Q: The target is the FdxN element excision controlling factor protein, a bacterial protein whose sequence here may be a single domain. The binder is a nanobody, numbered sequentially along its chain rather than by an antibody scheme.
Target: MDCQVESYQAIAQEIINDYARYQPSLGEIELRAIADGDSYLLISFGWNGDRRVHSTIIHLRIVDGKFWIERDETEEGVTQDLLERNVPKSDIVLAFYHPEDRKLTEFANA
Starting nanobody: QVQLQESGGGLVQPGGSLRLSCAASGDIKRFVEVGWYRQAPGHQRELVAVKPRFLGPMYTESVKGRFTISRDNARKMVYLQMNSLKPEDTAVYYCNARRRRGPRSPGDEYDYWGQGTQVTVSS

Predicted complex (target, then binder):
């Protein structure tokens, strides 16, 4: 458990850092990876012309040795990034669904 | 290796519309950005529009409100809808897709380019 948690912490950090390295070819948009405790965030902010951009793109948590995906604005889903790093579906909770709706997924309820 | 093939260029009158298509020979869902560039004779290639993987589309000022980029990962297509065309839009248009190799060192990024399609706006 403790070794797996440390491994999952490294995976979470690696994922948000990888997304944060993207530099859009247009606009003045920054992407920042932020970790605090077992919460891992990717935020975007800046300007697209005169339009203010500010959004949380990804919010991951590690709770009781599992990934809790609180927010995911990516097109393919951050679950794919986790699966590619050999995180089993039983260790992934789609927290953006109501607990009753999670039962309809192939991922963990809690 | 991904190859990009543009289509949909041609001759159109000012105020007209064209839809450019870009077909990819492989999976484009891992590309962090797709886009369209254009080059007029005697000018440098300039960026027109981009669609990042997880951000909204972005446009240069001269085409905002007239052009719309879209990306269909399932069909491996990138589109550029061009409305209210002007003679200044005359150029060869190139499809571009940009890939990152994941969390590796800087320099793991590279571009794929199409061959280009001519758009001519004249009376």
């Amino acid at each position: 458990m403790d070794c797996q948690v440390e491994s999952y912490q490294a995976i979470a950090q690696e994922i948000i850092n990888d997304y944060a390295r993207y530099q859009p070819s247009l606009g003045e948009i920054e992407l920042r990876a932020i970790a605090d405790g077992d919460s891992y965030l990717l935020i975007s902010f800046g300007w697209n012309g005169d339009r203010r951009v500010h959004s949380t793109i990804i919010h991951l948590r590690i709770v009781d040795g599992k990934f809790w995906i609180e927010r995911d604005e990516t097109e393919e889903g951050v679950t794919q990034d986790l699966l590619e790093r050999n995180v089993p579906k039983s260790d992934i909770v789609l927290a953006f669904y109501h607990p009753e709706d999670r039962k309809l997924t192939e991922f963990a309820n809690a | 290796q991904v190859q990009l093939q543009e289509s949909g260029g041609g001759l159109v009158q000012p105020g007209g519309s064209l839809r450019l298509s870009c077909a990819a020979s492989g999976d484009i869902k891992r590309f962090v950005e797709v886009g369209w560039y254009r080059q007029a004779p005697g000018h440098q290639r300039e960026l027109v529009a981009v669609k990042p993987r997880f951000l909204g589309p972005m446009y240069t000022e001269s085409v905002k409100g007239r052009f719309t980029i879209s990306r269909d990962n399932a069909r491996k297509m990138v589109y550029l809808q061009m409305n209210s065309l002007k003679p200044e839009d005359t150029a060869v248009y190139y499809c571009n897709a940009r890939r990152r190799r994941g969390p590796r060192s800087p320099g793991d990024e590279y571009d794929y380019w199409g061959q280009g399609t001519q758009v001519t706006v004249s009376s």
What does the site on the target look like?

A: It mixes a greasy, aromatic patch with charged surroundings. The target's Y19, Y22, L26, I29, L31, L42 and I57 offer surfaces to pack on, while E14, D18, E75, D81 and E84 supply negative charge and R21 and R51 supply positive charge. The loop from Y22 to G27 runs through the middle. The starting nanobody meets this site with all three CDRs and a few framework residues.

Q: How firm is the evidence, and what is each variant compared with?

A: Both structures and binding effects are a prediction model's plausible estimates; nothing here is measured. Each variant is compared with the baseline, meaning the best design so far, and replaces it only if it scores better.

Q: Take R53K/F54L, two neighbouring changes in CDR2. How does that variant fare?

A: Computed binding goes sharply down, so the baseline stays. In the baseline, R53 hydrogen-bonds to the target's Y19 and pairs with the acidic E76, while F54 packs against Y19, Y22, L31, I57 and T74. With both residues changed, the model no longer settles on a trustworthy bound arrangement. Lysine keeps the positive charge but leucine loses the aromatic ring, which may matter in this patch; the pair doesn't show which change does the harm.

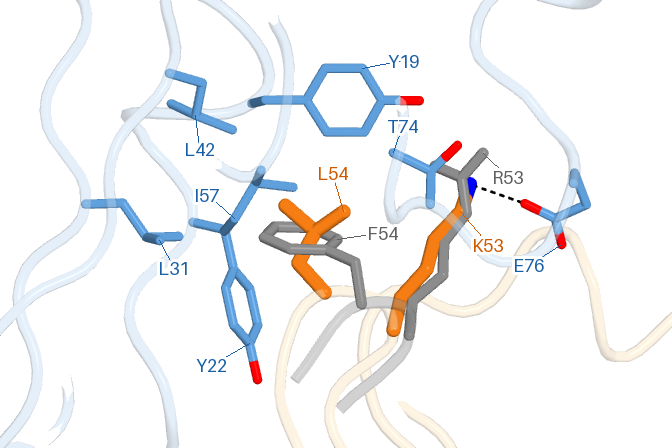
Close-up of R53K and F54L, with the old binder side chains in gray, the new ones in orange and target residues including Y19, Y22, L31 and E76 in blue. Throughout, dashed lines are the polar contacts of just the one model drawn; the description keeps to bonds found in a majority of the models.

Q: Next is G56D/R100L/G102S, one change in CDR2 and two in CDR3. What is the prediction?

A: This variant is more likely to bind, by the model, and becomes the baseline with all three changes. R100 sits close to the target's R21, positive beside positive. L100 instead packs on R21 and Y22, and removing that like-charge clash plausibly helps. D56 comes near the target's N48, while S102, like the glycine before it, has no steady contact. Elsewhere, L55 now packs on I29 and the backbone of R101 hydrogen-bonds to R21, though R53 loses its salt bridge with E76. The three changes arrive together, so none can claim the gain.

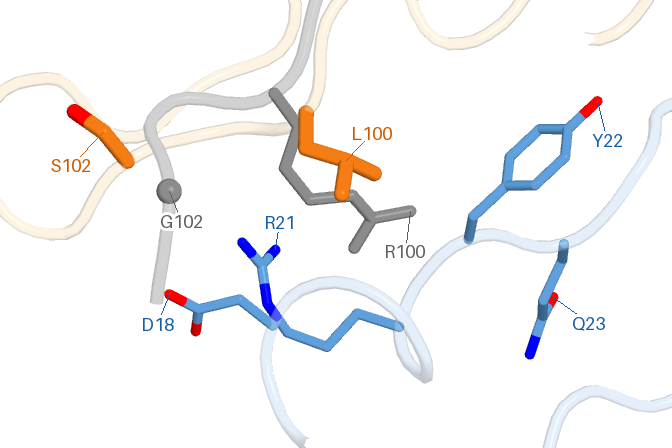
Close-up of R100L and G102S in the binder, with the target's D18, R21, Y22 and Q23.

Q: R101L changes a single CDR3 residue. Does it alter the prediction?

A: It scores below the baseline, which is kept. The contact at this position survives, because it is the binder's backbone that hydrogen-bonds to the target's R21. The differences lie elsewhere: L55 no longer packs on I29, the P57 backbone loses its hydrogen bond to N48, and N73 loses its bond to E75. R53 regains Y19 as a partner. The losses are consistent with the lower score, but the contacts don't show why a leucine here would cause them.

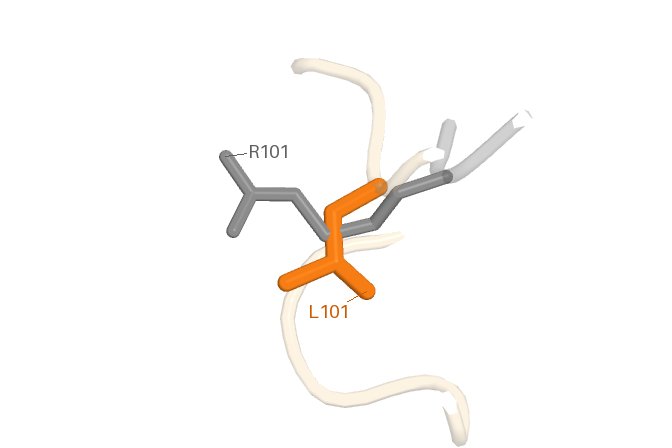
Close-up of R101L in the binder, with no target residue close enough to be drawn.

Q: What about E33N, a single change in CDR1?

A: It is expected to be a much weaker binder, and the baseline stands. E33 hydrogen-bonds to the target's Y22 and S25, bonds to the backbone of S25 as well, and packs on Y22. With asparagine the model finds no reliable placement on the target. Asparagine is polar but shorter and uncharged, so it probably cannot replace what the glutamate does. As the only change, it carries the whole predicted loss.

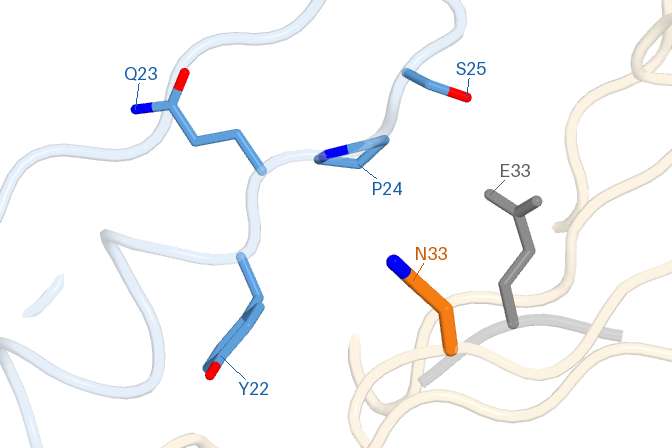
Close-up of E33N in the binder, with the target's Y22, Q23, P24 and S25.

Q: R101F/D111H makes two changes in CDR3. Where does it land?

A: It scores above the baseline and replaces it, so F101 and H111 are both carried forward. The contacts offer little explanation. The backbone hydrogen bond from position 101 to the target's R21 is no longer seen, leaving F101 only near that residue. Position 111 has no steady contact before or after. E33 does regain packing on S25. The benefit can't be assigned to either change.

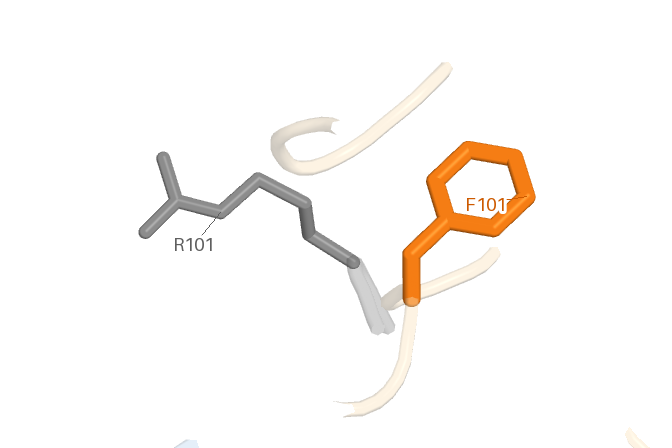
Close-up of R101F in the binder, with no target residue close enough to be drawn.

Q: And L55Y, a lone change in CDR2?

A: It is predicted to be strongly deleterious, so the baseline remains. L55 lies lightly against the target's Y22, P24, I29, S44 and I57, a mostly greasy setting. Once tyrosine takes its place, the predicted complex loses its definition. The likely problem is size: a larger side chain may not fit where leucine does.

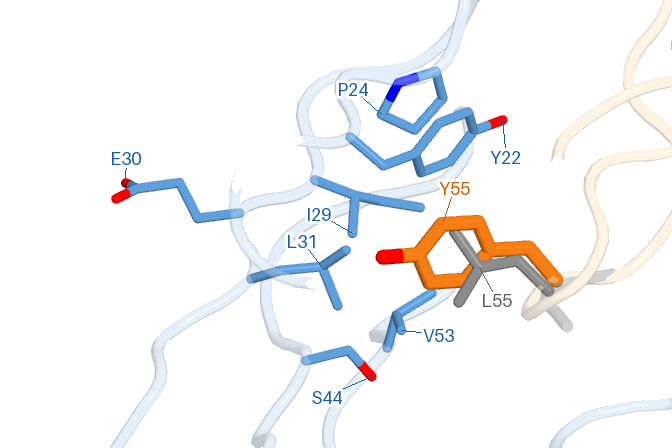
Close-up of L55Y in the binder, with target residues including Y22, P24, I29, L31 and S44.

Q: K29H/P52I/M58L spreads three changes over CDR1 and CDR2. What does the model say?

A: Computed binding falls steeply, and the baseline is unchanged. K29 hydrogen-bonds to the backbone of the target's E75, P52 packs on Y22, and M58 packs on P24, L26, I29 and N48. The variant gives no dependable pose, so the fate of each contact is unknown. Isoleucine and leucine are both still greasy, which suggests that hydrophobicity alone isn't enough, but the three changes can't be separated.

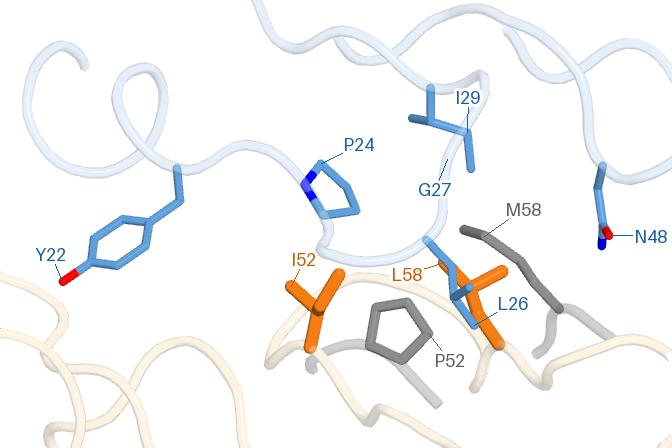
Close-up of P52I and M58L in the binder, with target residues including Y22, P24, L26, I29 and N48.

Q: L100G/F101Y alters two adjacent CDR3 residues. Is it an improvement?

A: No, it is far less likely to bind, by the model, and the baseline stays. L100 packs on the target's R21 and Y22, while F101 only comes near R21. In the variant, the nanobody's position on the target becomes uncertain. Glycine has no side chain to pack with, a plausible source of trouble, though the tyrosine came in at the same time.

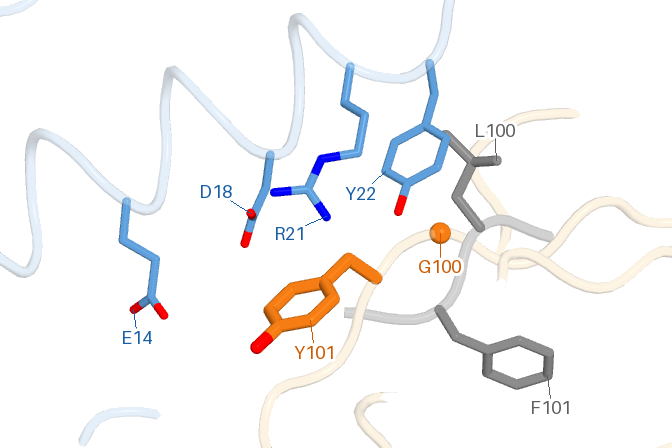
Close-up of L100G and F101Y in the binder, with the target's E14, D18, R21 and Y22.

Q: How does V32G/P52V/P57Q do, with one change in CDR1 and two in CDR2?

A: It scores far below the baseline, which is retained. V32 and P52 both pack on the target's Y22, and the backbone of P57 hydrogen-bonds to N48. None of this can be traced in the variant, because the model offers no binding arrangement it trusts. Glycine at 32 removes a packing side chain, which may weaken the hold on Y22. How much each change contributes remains open.

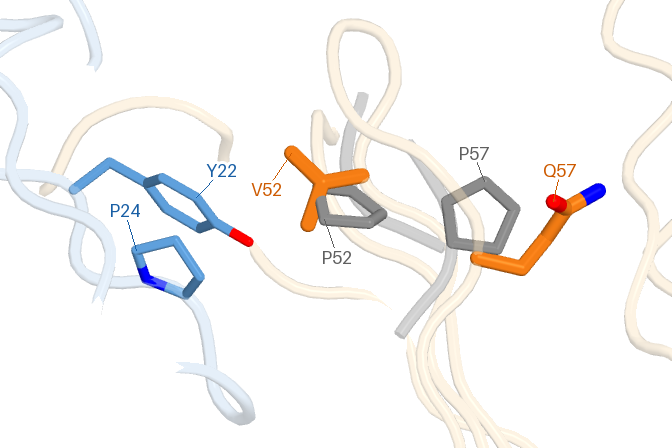
Close-up of P52V and P57Q in the binder, with the target's Y22 and P24.

Q: K29N/F54I pairs a CDR1 change with a CDR2 change. What follows?

A: A much weaker binder is expected, and the baseline holds. This time the pose survives. I54 still packs on the target's Y19, Y22, L31, I57 and T74, just as F54 does. N29 packs on E76 but gives up the hydrogen bond to the backbone of E75. K51 even gains a salt bridge with E75, and R53 gains contact with Y19. So the contact list doesn't explain so large a drop; the missing aromatic ring is one possible factor.

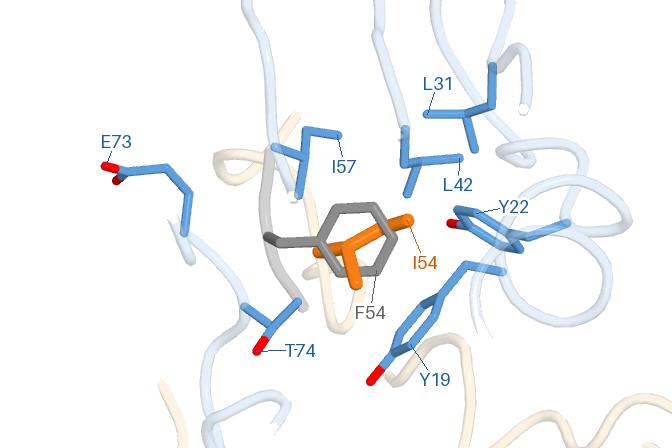
Close-up of F54I in the binder, with target residues including Y19, Y22, L31, L42 and I57.

Q: What is predicted for R53N/L55F/R98L, two changes in CDR2 and one in CDR3?

A: The combination is predicted to be highly deleterious, leaving the baseline in place. R98 hydrogen-bonds to the target's S25 and to the backbone of Q23; L98 merely packs on Y22. Leucine's side chain can't form hydrogen bonds, so that loss probably counts. N53 gains a bond to the backbone of E75, and F55 packs more broadly, on P24, I29, L31, S44 and V53. Yet M58 loses its packing on P24 and I29, and the P57 backbone loses N48. No single change can be blamed.

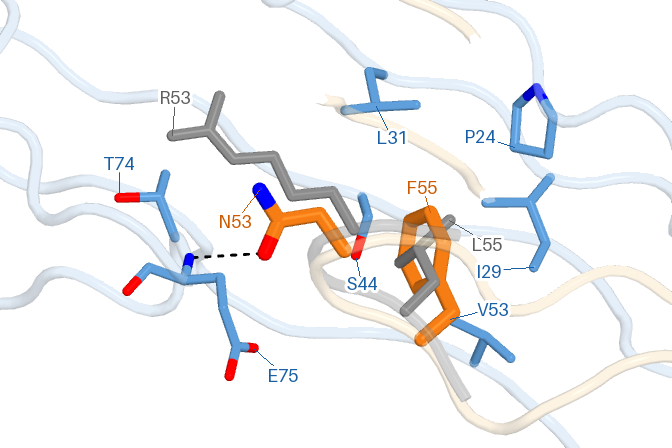
Close-up of R53N and L55F in the binder, with target residues including P24, I29, L31, S44 and E75.

Q: R30G/Y59K changes one residue in CDR1 and one in CDR2. Does it help?

A: It doesn't: computed binding goes far down, and the baseline is kept. R30 forms salt bridges with the target's D81 and E84. Glycine has no charge to offer them, a likely part of the loss, and only its backbone bonds to E76. Position 59 stays close to L26 with either side chain, and F54 stops packing on T74. The two changes remain unseparated.

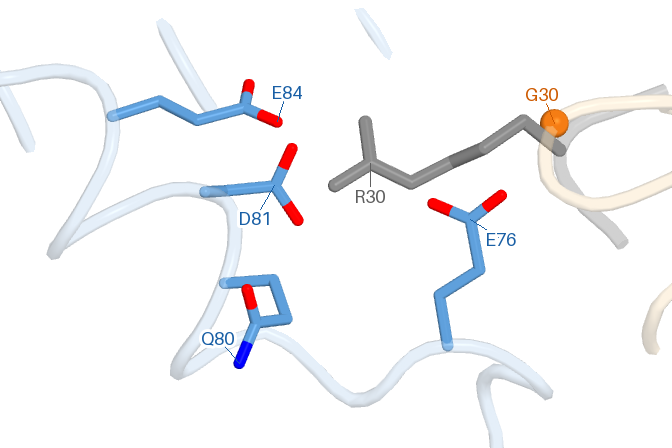
Close-up of R30G in the binder, with the target's E76, Q80, D81 and E84.

Q: P103V is a single CDR3 change. Which way does it go?

A: It is predicted to be neutral, so the proline baseline stays. P103 packs on the target's R21, whereas V103 packs on E14. F54 gains L42, and E33 loses its packing on S25. One modest greasy contact seems to stand in for another, with no clear net effect.

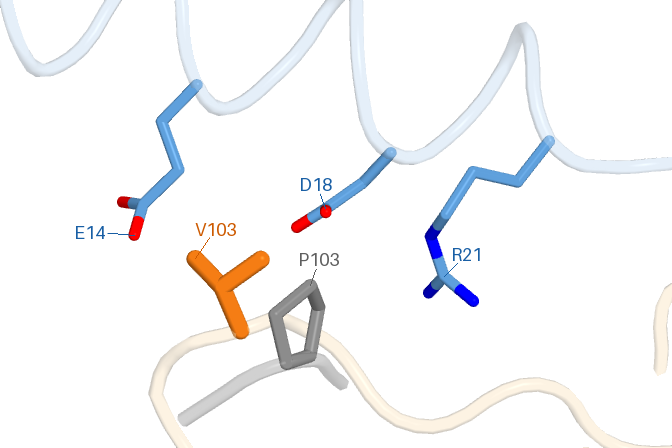
Close-up of P103V in the binder, with the target's E14, D18 and R21.

Q: P106G also touches one CDR3 residue. What does it do?

A: It is predicted to be beneficial and becomes the baseline, with G106 carried forward. Neither proline nor glycine has a steady contact with the target here, and the only listed difference is a loss, R30's salt bridge with D81. The contacts therefore don't account for the gain. Glycine is more flexible than proline, so an effect on the loop itself is possible but not shown.

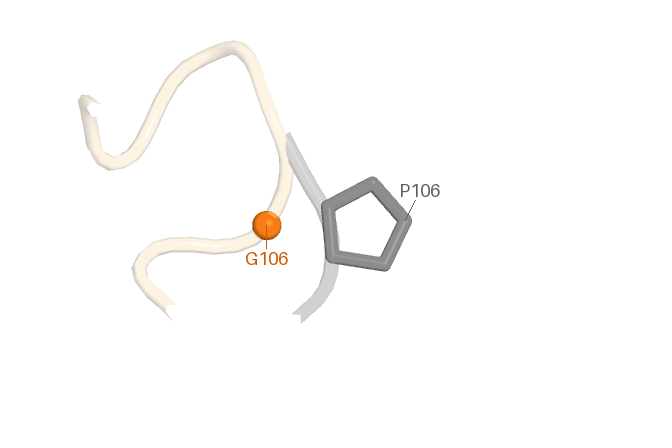
Close-up of P106G in the binder, with no target residue close enough to be drawn.

Q: What of D56I/R98Q/G107M, with one change in CDR2 and two in CDR3?

A: The model rates it a far weaker binder than the baseline, which remains. D56 now forms a salt bridge with the target's R51, and uncharged I56 cannot. Q98 packs on Y22 but keeps neither of R98's hydrogen-bonding partners, S25 and the Q23 backbone. M107 has no steady contact. K29 and the P57 backbone also lose their bonds, and L100 shifts from R21 to D18. Lost polar contacts fit the drop, though the blame stays shared.

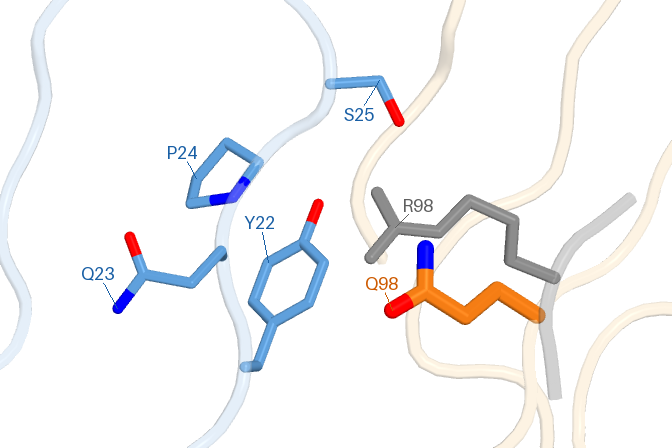
Close-up of R98Q in the binder, with the target's Y22, Q23, P24 and S25.

Q: P52A/S102N/P103E changes one residue in CDR2 and two in CDR3. How does it rank?

A: Well below the baseline, which doesn't change. A52 still packs on the target's Y22, and N102 stays near R21. P103 packs on D18 and R21, but E103 puts a negative charge close to the negative D18, which is plausibly unfavourable. K29 loses its bond to the E75 backbone, the P57 backbone loses N48, and M58 loses P24. R30 regains D81 and R53 regains Y19, without rescuing the score. The three effects can't be told apart.

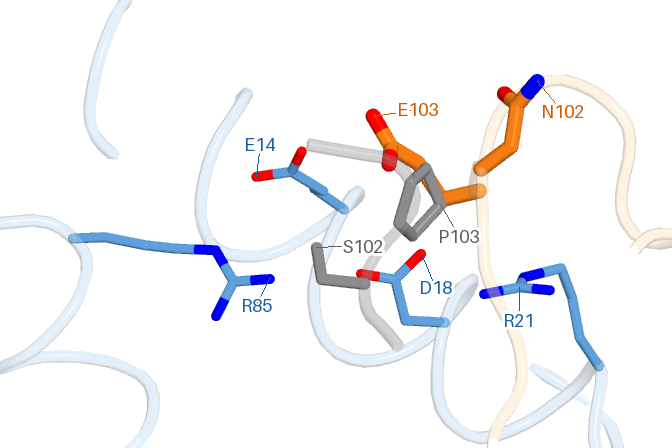
Close-up of S102N and P103E in the binder, with the target's E14, D18, R21 and R85.

Q: P52Y changes that CDR2 position alone. What is the result?

A: Computed binding drops heavily, so proline and the baseline stay. P52 packs on the target's Y22. With tyrosine there, the model can't say with confidence how the two proteins meet. Tyrosine could in principle pack on another aromatic residue, but it is much bulkier than proline and may not fit. Here the predicted loss belongs to this one change.

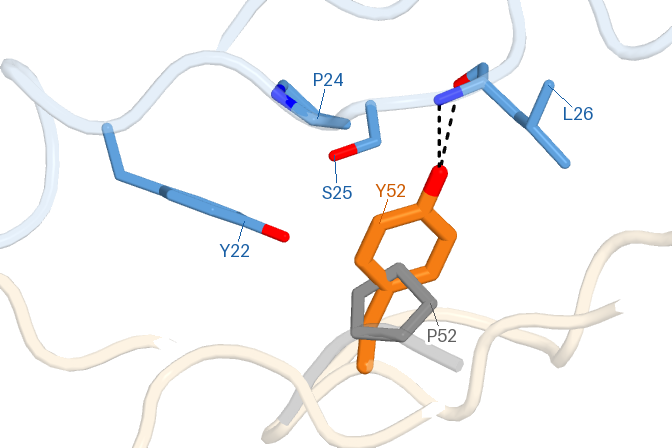
Close-up of P52Y in the binder, with the target's Y22, P24, S25 and L26.

Q: E33V/V50Y/P103R makes one change in each CDR. What happens?

A: It is much less likely to bind, by the model, and the baseline is untouched. E33 holds the target's Y22 and S25 through hydrogen bonds, V50 packs on L26, and P103 packs on D18 and R21. The prediction for the variant is too unsure to show what replaces them. Valine can't make the glutamate's side-chain hydrogen bonds, a probable contributor, but the other two changes may matter too.

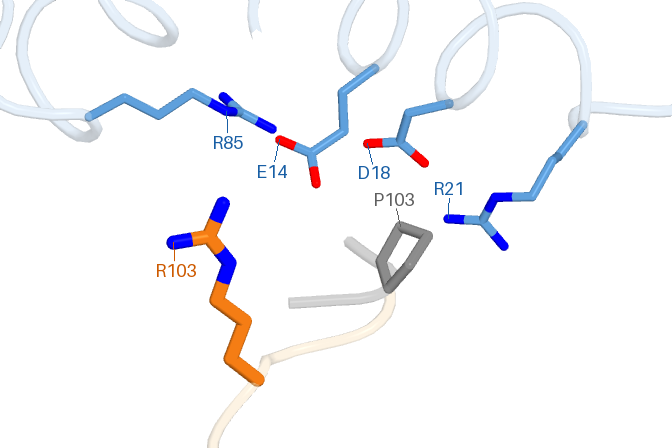
Close-up of P103R, with the variant laid onto the earlier design's pose, showing the target's E14, D18, R21 and R85.

Q: And R30L/L100I, with one change in CDR1 and one in CDR3?

A: It is expected to be a weaker binder, and the baseline is kept. R30 pairs with the target's E84, while L30, having no charge, makes no steady contact. I100 packs on Y22 rather than R21. R98 gains packing on Y22 and the G107 backbone bonds to R21, but K29 loses the E75 backbone. The lost salt bridge is a reasonable suspect, though the swap at 100 is not ruled out.

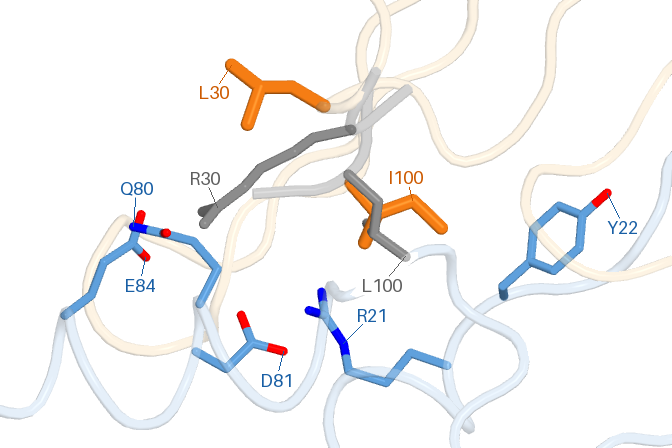
Close-up of R30L and L100I in the binder, with the target's R21, Y22, Q80, D81 and E84.

Q: Which design is the overall best?

A: It is the baseline carrying G56D, R100L, G102S, R101F, D111H and P106G. The model scores it far above the starting nanobody, with a confident predicted interface.
Final nanobody: QVQLQESGGGLVQPGGSLRLSCAASGDIKRFVEVGWYRQAPGHQRELVAVKPRFLDPMYTESVKGRFTISRDNARKMVYLQMNSLKPEDTAVYYCNARRLFSPRSGGDEYHYWGQGTQVTVSS

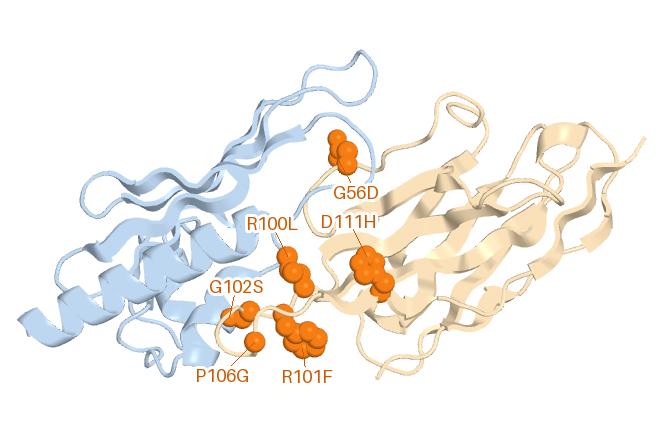
The whole final complex, with the target in pale blue, the binder in pale orange and the side chains that differ from the start as orange spheres.

Q: So what does this target want from a binder?

A: The predictions favor a greasy CDR2 centre flanked by well-placed polar and charged side chains. At 33, they favor glutamate for the target's Y22 and S25: asparagine alone is heavily penalized, and valine fares badly in company. At 52, proline against Y22 is preferred; tyrosine alone fails, as do variants containing isoleucine, valine or alanine. At 55, leucine beats the bulkier tyrosine, and phenylalanine does no better in a combination. Phenylalanine at 54 looks valuable, since both variants that replace it fall sharply, but each also changes another residue.

Around that centre, the evidence comes from combined changes and is softer. It favors arginine at 98 for S25 and the Q23 backbone, arginine at 30 for the acidic D81 and E84, lysine at 29 for the E75 backbone, and aspartate at 56 for R51. At 100, leucine is favored for packing near R21, with glycine and isoleucine both appearing in poorer variants. Position 103 tolerates proline or valine, while glutamate and arginine appear only in variants that do badly.

The things to avoid are a positive side chain crowding R21, a negative one beside D18, and extra bulk at 52 or 55. Contacts aren't the whole story, either: glycine at 106 helps in the model without touching the target, and F54I scores poorly in its pair with its packing intact.